Q: The target is a MOSC domain-containing protein from Actinomycetes, possibly just one domain of it.

Target sequence: MTEPPTAPASDPSTSPQLDPPRVHAIHVAKARRLPTRTVPEVEAEAGRGLVGDRYHGSKHRHVTVQTLTDLAAASAELGSDIDPGLTRRNVTLTHGDLPTRPGSFLTIGDVELQVLRIAAPCRLLDDWIAPGAMRSMHGRGGVVCRLLTSGTIRVGDEARWPMSDGTPEASRPTRQRTSR

Starting minibinder sequence: MRPSNFSELKAKVMRIIEKFKDSPEAREQMRYFMLLAYKVERMDNPVQRRIELEDLEEDLEELDDYFEAAQ

This is the structural model for those sequences.
């Protein structure tokens, strides 16, 4: 148990499976037709959404969550890098198998969220990113969540969720990690 | 738009459920989507209700494409 102090388990590039997922990036867009912008933190308002995001005030879709590992797999299939901001998801976590079952809970920092549904890739991704991007994102688009509590979500925050549903990796409807 | 498109939205949800009846995940996603559609339909503010309806229509189109691609 005498590991070097200079290599903490929080770095996803050195110990990804032992570290908890963390917020890698946060993106918001002021309007549905405007590009996203990167922010170091965002205020989450229970029942309303993220302050400064295009869906703030929505009844149901408050926060979208994706992972860098899903984006990396999509990028490999596409043959070019996919910028997290171009997927228009709000929160990009370092890694993890996001729960996709409606009603599943997840926590980001001190903020509690509930999954409403999978975040299916938008047809416009081919225009925004590259031809074939929608297909490369199949099963890798993340989840749409509602906010159960208020708080601030910050880059570096830990994310957590129960894995008790036992969903096998190969049967998850949001993940196509092979040739397509 | 008059009347509201909620009856059409709900009918499309039912068609998706039938189209992907062999997918437990599609059934689960669509059952919850239907519950959300009913909640949005009952909103008091008609301008916000229409905005939410349009968002649900876009989401449903994307989910339909998603389950089609998973076949």
């Amino acid at each position: 148990m005498t590991e070097p102090p200079t290599a903490p388990a929080s770095d996803p590039s050195t110990s990804p499976q032992l570290d908890p997922p963390r917020v890698h990036a946060i993106h918001v867009a002021k309007a549905r037709r405007l590009p996203t912008r990167t922010v170091p933190e965002v205020e989450a308002e229970a029942g309303r959404g993220l302050v400064g995001d295009r869906y703030h005030g929505s009844k149901h879709r408050h926060v979208t969550v994706q992972t860098l590992t899903d984006l990396a797999a999509a990028s490999a299939e596409l043959g070019s890098d996919i910028d997290p901001g171009l997927t228009r998801r709000n929160v990009t976590l370092t890694h993890g198998d996001l729960p996709t079952r409606p009603g599943s809970f997840l926590t980001i920092g001190d903020v509690e969220l509930q999954v409403l549904r999978i975040a299916a890739p938008c047809r416009l991704l081919d225009d925004w990113i590259a031809p074939g991007a929608m297909r490369s994102m199949h099963g890798r688009g993340g989840v749409v969540c509602r906010l159960l509590t208020s708080g601030t979500i910050r880059v570096g925050d830990e994310a957590r969720w129960p894995m008790s549903d036992g969903t096998p990796e190969a049967s998850r409807p949001t993940r196509q990690r092979t040739s397509r | 738009m008059r009347p509201s498109n909620f009856s059409e939205l709900k009918a499309k949800v039912m068609r998706i459920i039938e189209k992907f009846k062999d997918s437990p995940e599609a059934r689960e996603q669509m059952r919850y989507f239907m519950l959300l559609a009913y909640k949005v339909e009952r909103m008091d503010n008609p301008v916000q209700r229409r905005i939410e309806l349009e968002d649900l229509e876009e989401d449903l189109e994307e989910l339909d494409d998603y389950f089609e691609a998973a076949q």

A: All structures and binding outcomes discussed here are computed predictions, not measurements.

Q: What does Y66K, in the binder's third helix, do?

A: It is predicted to impair binding severely. Tyr66 rests against the target's Ile118, Ala120, His138 and Gly139, whereas the lysine variant cannot be placed reliably on the target. A flexible, charged chain is probably a poor substitute for a broad ring on this patch.

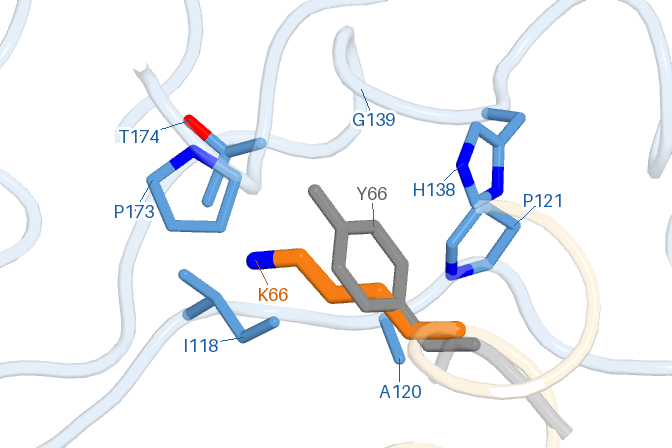
Y66K overlaid on the parent's pose near target Ile118, Ala120, His138 and Gly139, with the old side chain gray, the new one orange and target residues blue. Throughout, dashed lines are the polar contacts of just the one model drawn; a bond that most other predictions lack is treated as absent in the text.

Q: And L56P, in the same helix?

A: Predicted affinity falls sharply. Proline touches the target's His60 as leucine does, but its surroundings shift. Binder Tyr32 and Asp-like neighbour Glu52 form new hydrogen bonds to His60, while Met43 and Glu52 lose contacts with target Lys59, and Glu62 leaves target Cys122. Proline lacks a backbone NH and likely distorts the helix.

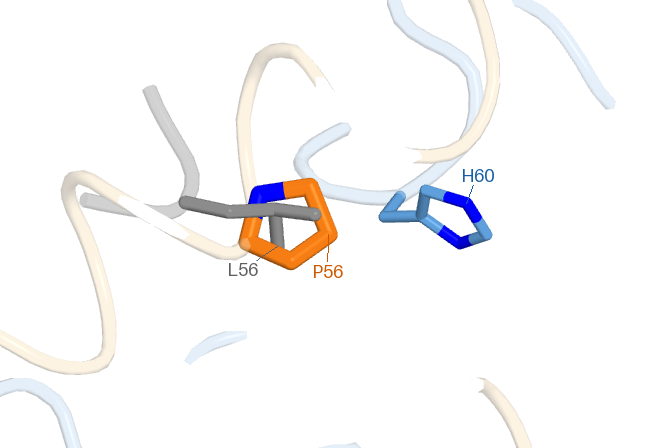
L56P beside target His60.

Q: How does D59Y fare?

A: It is predicted to destabilize the complex greatly. Binder Asp59 forms salt bridges with the target's Arg61 and Arg117, and with tyrosine no dependable binding arrangement emerges. Lost charge pairing, added bulk or both could be responsible.

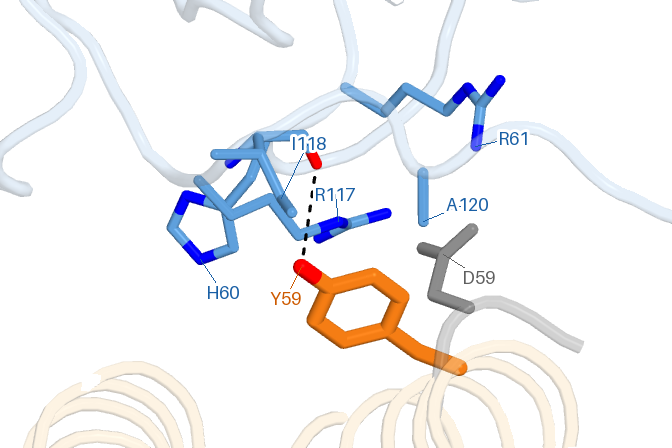
D59Y with target His60, Arg61, Arg117, Ile118 and Ala120.

Q: What about E61F?

A: Predicted affinity is essentially unchanged, so the starting design remains the parent sequence. Glutamate and phenylalanine both only graze the target's Arg123. Binder Gln48 gains a hydrogen bond to the backbone of target Gly57, and Tyr66 reaches target Pro121, without evident benefit. Position 61 seems too peripheral for this swap to matter.

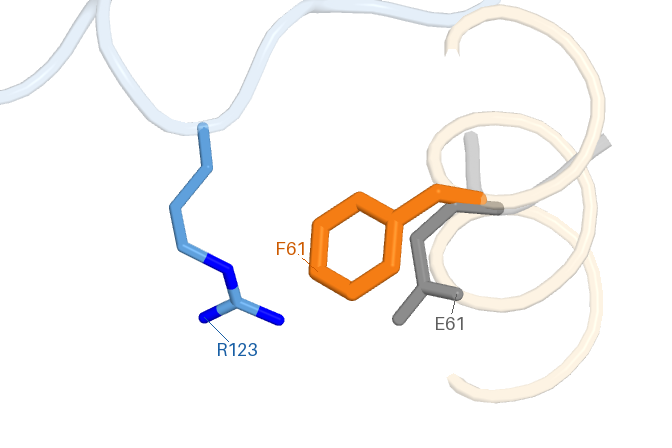
E61F near target Arg123.

Q: What happens with E52Y, early in the third helix?

A: The mutation is predicted to impair binding badly. Binder Glu52 lies against the target's Ser58 and Lys59 and hydrogen-bonds to the Lys59 backbone and to His60. Tyrosine stays against the loop but makes neither bond, and binder Asp55 loses its salt bridge to target Arg32. This loop appears to need a well-placed hydrogen-bond acceptor more than a large ring.

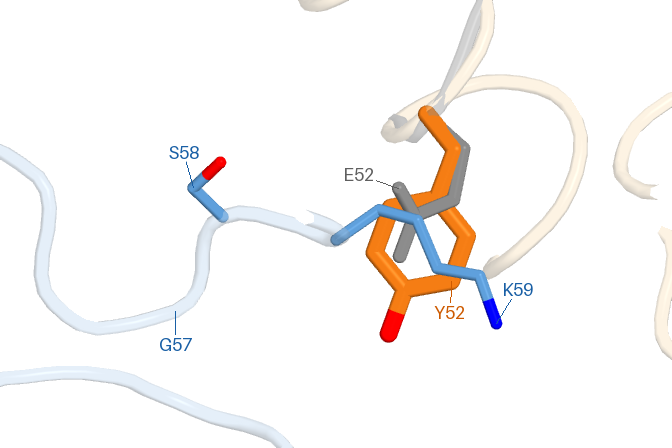
E52Y with target Gly57, Ser58 and Lys59, the parent binder overlaid on the variant's pose.

Q: And A70R, near the binder's C-terminus?

A: Predicted affinity drops steeply. Ala70 only brushes the target's His138, while arginine makes fuller contact, so the contacts do not explain the drop. One possibility is that added positive charge is unwelcome near this arginine-rich surface.

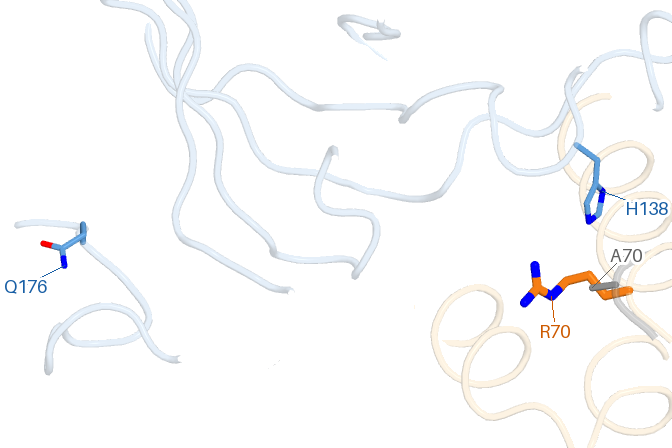
A70R with target His138 and Gln176.

Q: What is the result of L63V?

A: The complex is predicted to be far less stable. Both side chains touch the target's Ile118, leaving no lost contact to blame. Valine is shorter, branches next to the backbone and favors helices less, so it may fit more loosely or weaken the third helix.

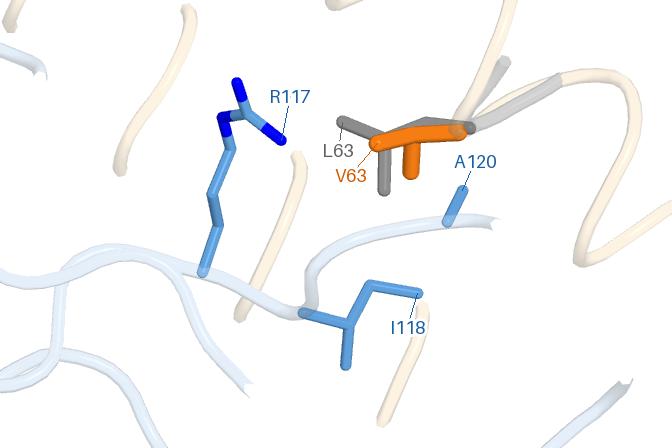
L63V with target Arg117, Ile118 and Ala120.

Q: How about V40Q, in the second helix?

A: It is predicted to impair binding. Val40 sits just within reach of the target's Lys59 and His60, and glutamine leans more fully on Lys59 without forming a hydrogen bond. The cause is unclear, though a polar amide may be a poor exchange for a small hydrophobic group here.

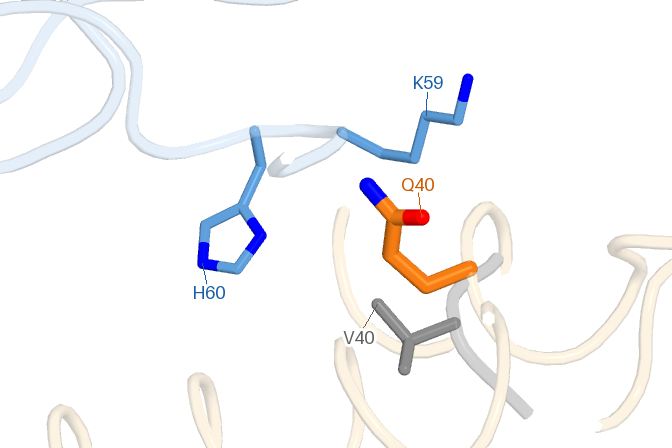
V40Q beside target Lys59 and His60.

Q: What does D59E do?

A: Predicted affinity rises, and this variant becomes the parent sequence. Glutamate keeps the salt bridges to the target's Arg61 and Arg117 with a chain one methylene longer. Binder Glu52 gains a hydrogen bond to target Ser58, and Asp55 gains one to target His60. Binder Glu25 now touches target Ile118, while Leu63 moves off it. The extra reach may preserve the charge pairing while letting the helix settle better against the loop.

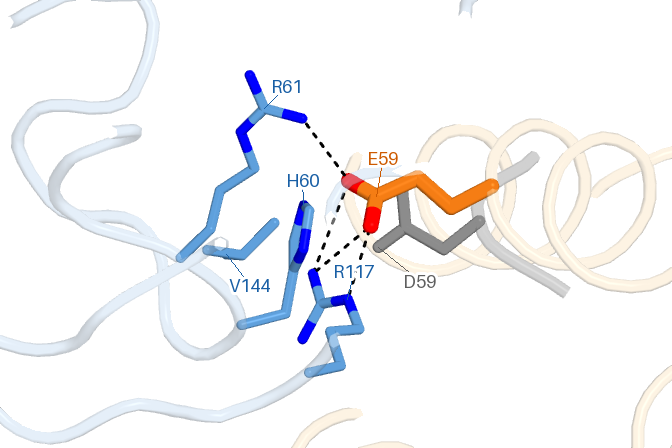
D59E with target His60, Arg61, Arg117 and Val144.

Q: On that parent, what does L63F do?

A: It is predicted to destabilize the complex markedly. Leu63 now lies against the target's Ala120, whereas phenylalanine contacts Arg117 and Ile118. Binder Glu59 loses its salt bridge to target Arg61, and Asp55 its hydrogen bond to target His60. The ring may push the helix out of place. Given the valine result, this position seems sensitive to shape in both directions.

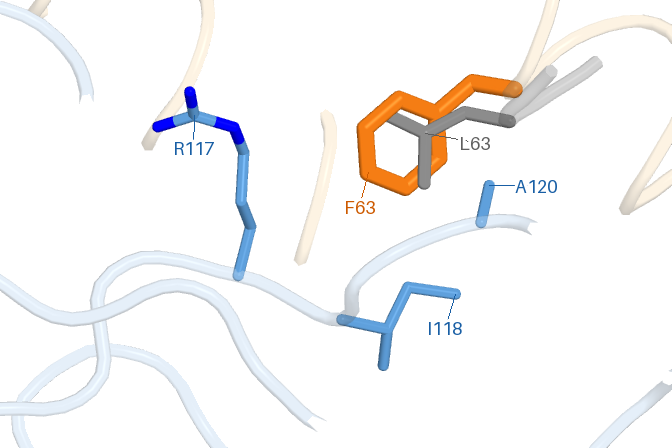
L63F with target Arg117, Ile118 and Ala120.

Q: And E52D?

A: It is predicted to improve binding, so the parent sequence now carries D59E+E52D. Aspartate gives up glutamate's hydrogen bond to the target's Ser58, but still lies against Ser58 and His60 and bonds to the Lys59 backbone. Binder Gln48 meets target Gly57, and Leu63 returns to target Ile118 as Glu25 leaves it. A shorter acid may draw the helix closer to the loop while keeping the backbone bond that tyrosine cannot make in its model.

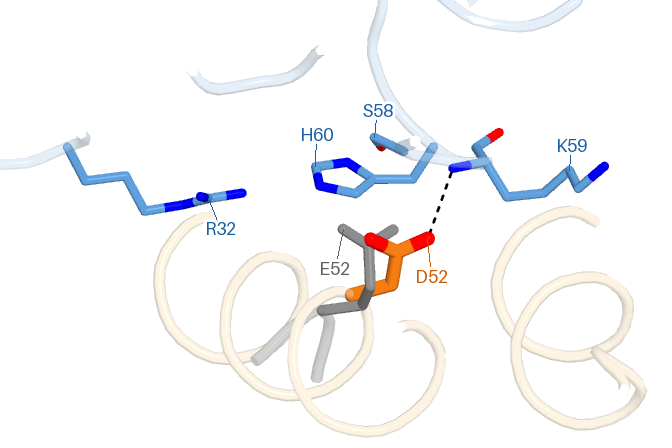
E52D with target Arg32, Ser58, Lys59 and His60.

Q: How does F33W, in the second helix, fare?

A: Predicted affinity falls. Phe33 rests on the target's Arg117, but tryptophan hardly reaches it. New contacts from binder Tyr32 to target Leu116 and from Tyr66 to target Gly139 do not compensate. The larger ring probably cannot lie in the same orientation.

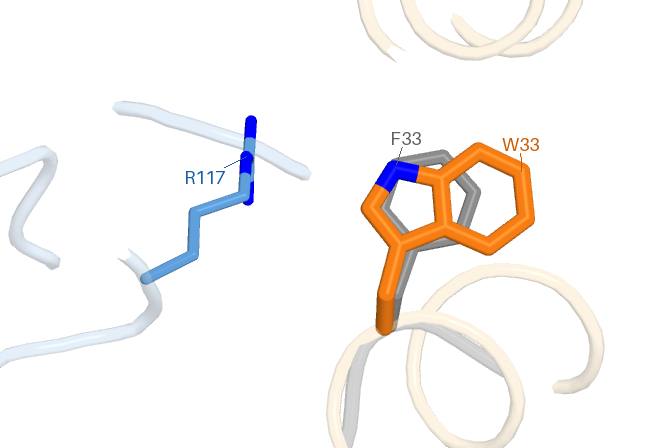
F33W beside target Arg117.

Q: What about I51R, in the third helix?

A: Binding is predicted to stay about the same, and the mutation is not kept. Ile51 makes only glancing contact with the target's Arg32. Arginine brings a like charge close to it but hydrogen-bonds to the backbone of target Arg54, while binder Glu61 gains a salt bridge to target Arg123. Repulsion and attraction may roughly cancel.

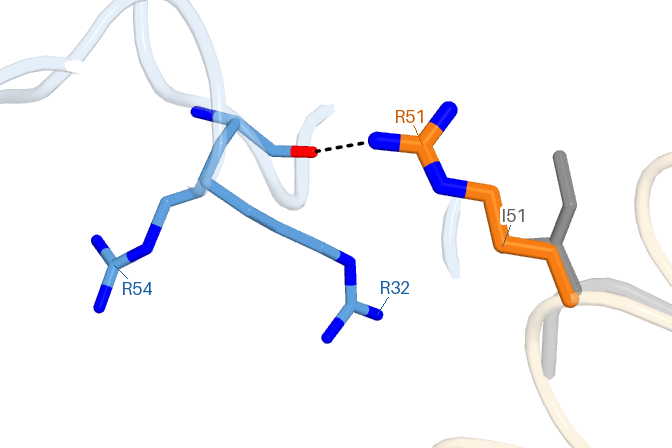
I51R with target Arg32 and Arg54.

Q: What happens with F67N, late in that helix?

A: Predicted affinity falls a long way. Phe67 only skims the target's Ile118, and asparagine has no consistent target contact. Binder Asp65 also loses its salt bridge to target Arg123 and its contact with target Met134. The phenylalanine may act indirectly, holding the end of the helix in position, a job for which small, polar asparagine is poorly suited.

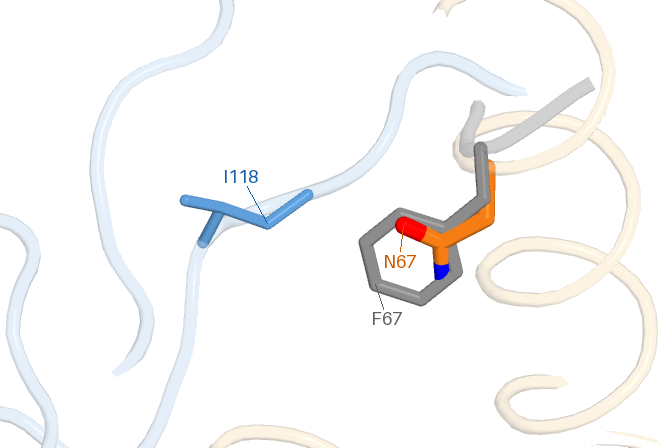
F67N near target Ile118.

Q: And N5E, in the binder's N-terminal loop?

A: It is predicted to leave the complex about as stable as before, and the parent sequence stands. Neither residue contacts the target consistently. Binder Glu61 pairs with target Arg123 and Leu63 touches target Ala120, but with no clear effect. Extra negative charge away from the interface seems to offer little.

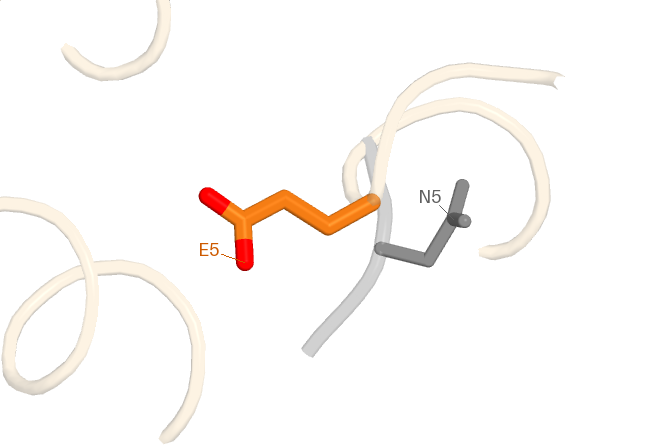
N5E, with no target residue close enough to be drawn.

Q: What does A70S do?

A: Predicted affinity holds roughly level, so the mutation is not carried forward. Serine turns alanine's faint contact with the target's His138 into a hydrogen bond, and binder Tyr66 gains contact with target Gly139. Such a bond near a helix end may do little more than replace one to water. Unlike arginine, though, this small, neutral residue is tolerated.

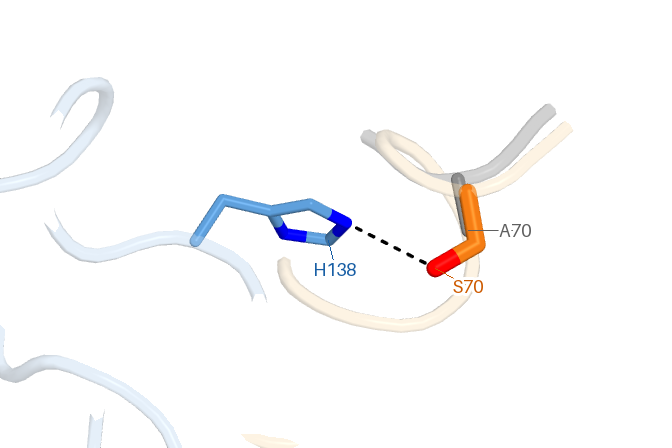
A70S beside target His138.

Q: Which design is best overall?

A: The one carrying D59E+E52D. It is predicted to bind far better than the starting design, and its modelled interface is confident.

Final sequence: MRPSNFSELKAKVMRIIEKFKDSPEAREQMRYFMLLAYKVERMDNPVQRRIDLEDLEEELEELDDYFEAAQ

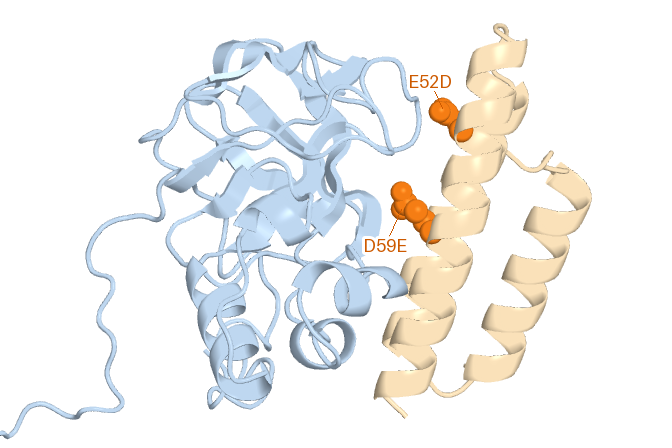
The final complex, with the target pale blue, the binder pale orange and the side chains changed by D59E+E52D as orange spheres.

Q: What does this target want from a binder?

A: The predictions favor acidic side chains of the right length along the third helix. Glutamate at binder position 59 pairs with the target's Arg61 and Arg117, and the shorter aspartate at 52 bonds to the backbone of target Lys59. Binder Asp55 and Asp65 add salt bridges to target Arg32 and Arg123. In the second helix, Glu28 pairs with target Arg101 and Gln29 bonds to the backbone of target Thr100 and Ile118, though none of these four is varied here.

They also favor closely fitted hydrophobic and aromatic groups: binder Leu63 and Tyr66 around target Ile118, Phe33 on target Arg117, and Leu56 and Val40 along the target's Lys59–His60 loop, with Phe67 as likely support. Binder positions 5, 51 and 61 tolerate the swaps tried, and 70 accepts a small residue.

The predictions argue against tyrosine in place of the acids at 52 and 59, proline within the third helix, lysine at 66 or arginine at 70, polar replacements at 40 and 67, and resizing the side chains at 33 and 63. An added contact alone is no guarantee of higher predicted affinity.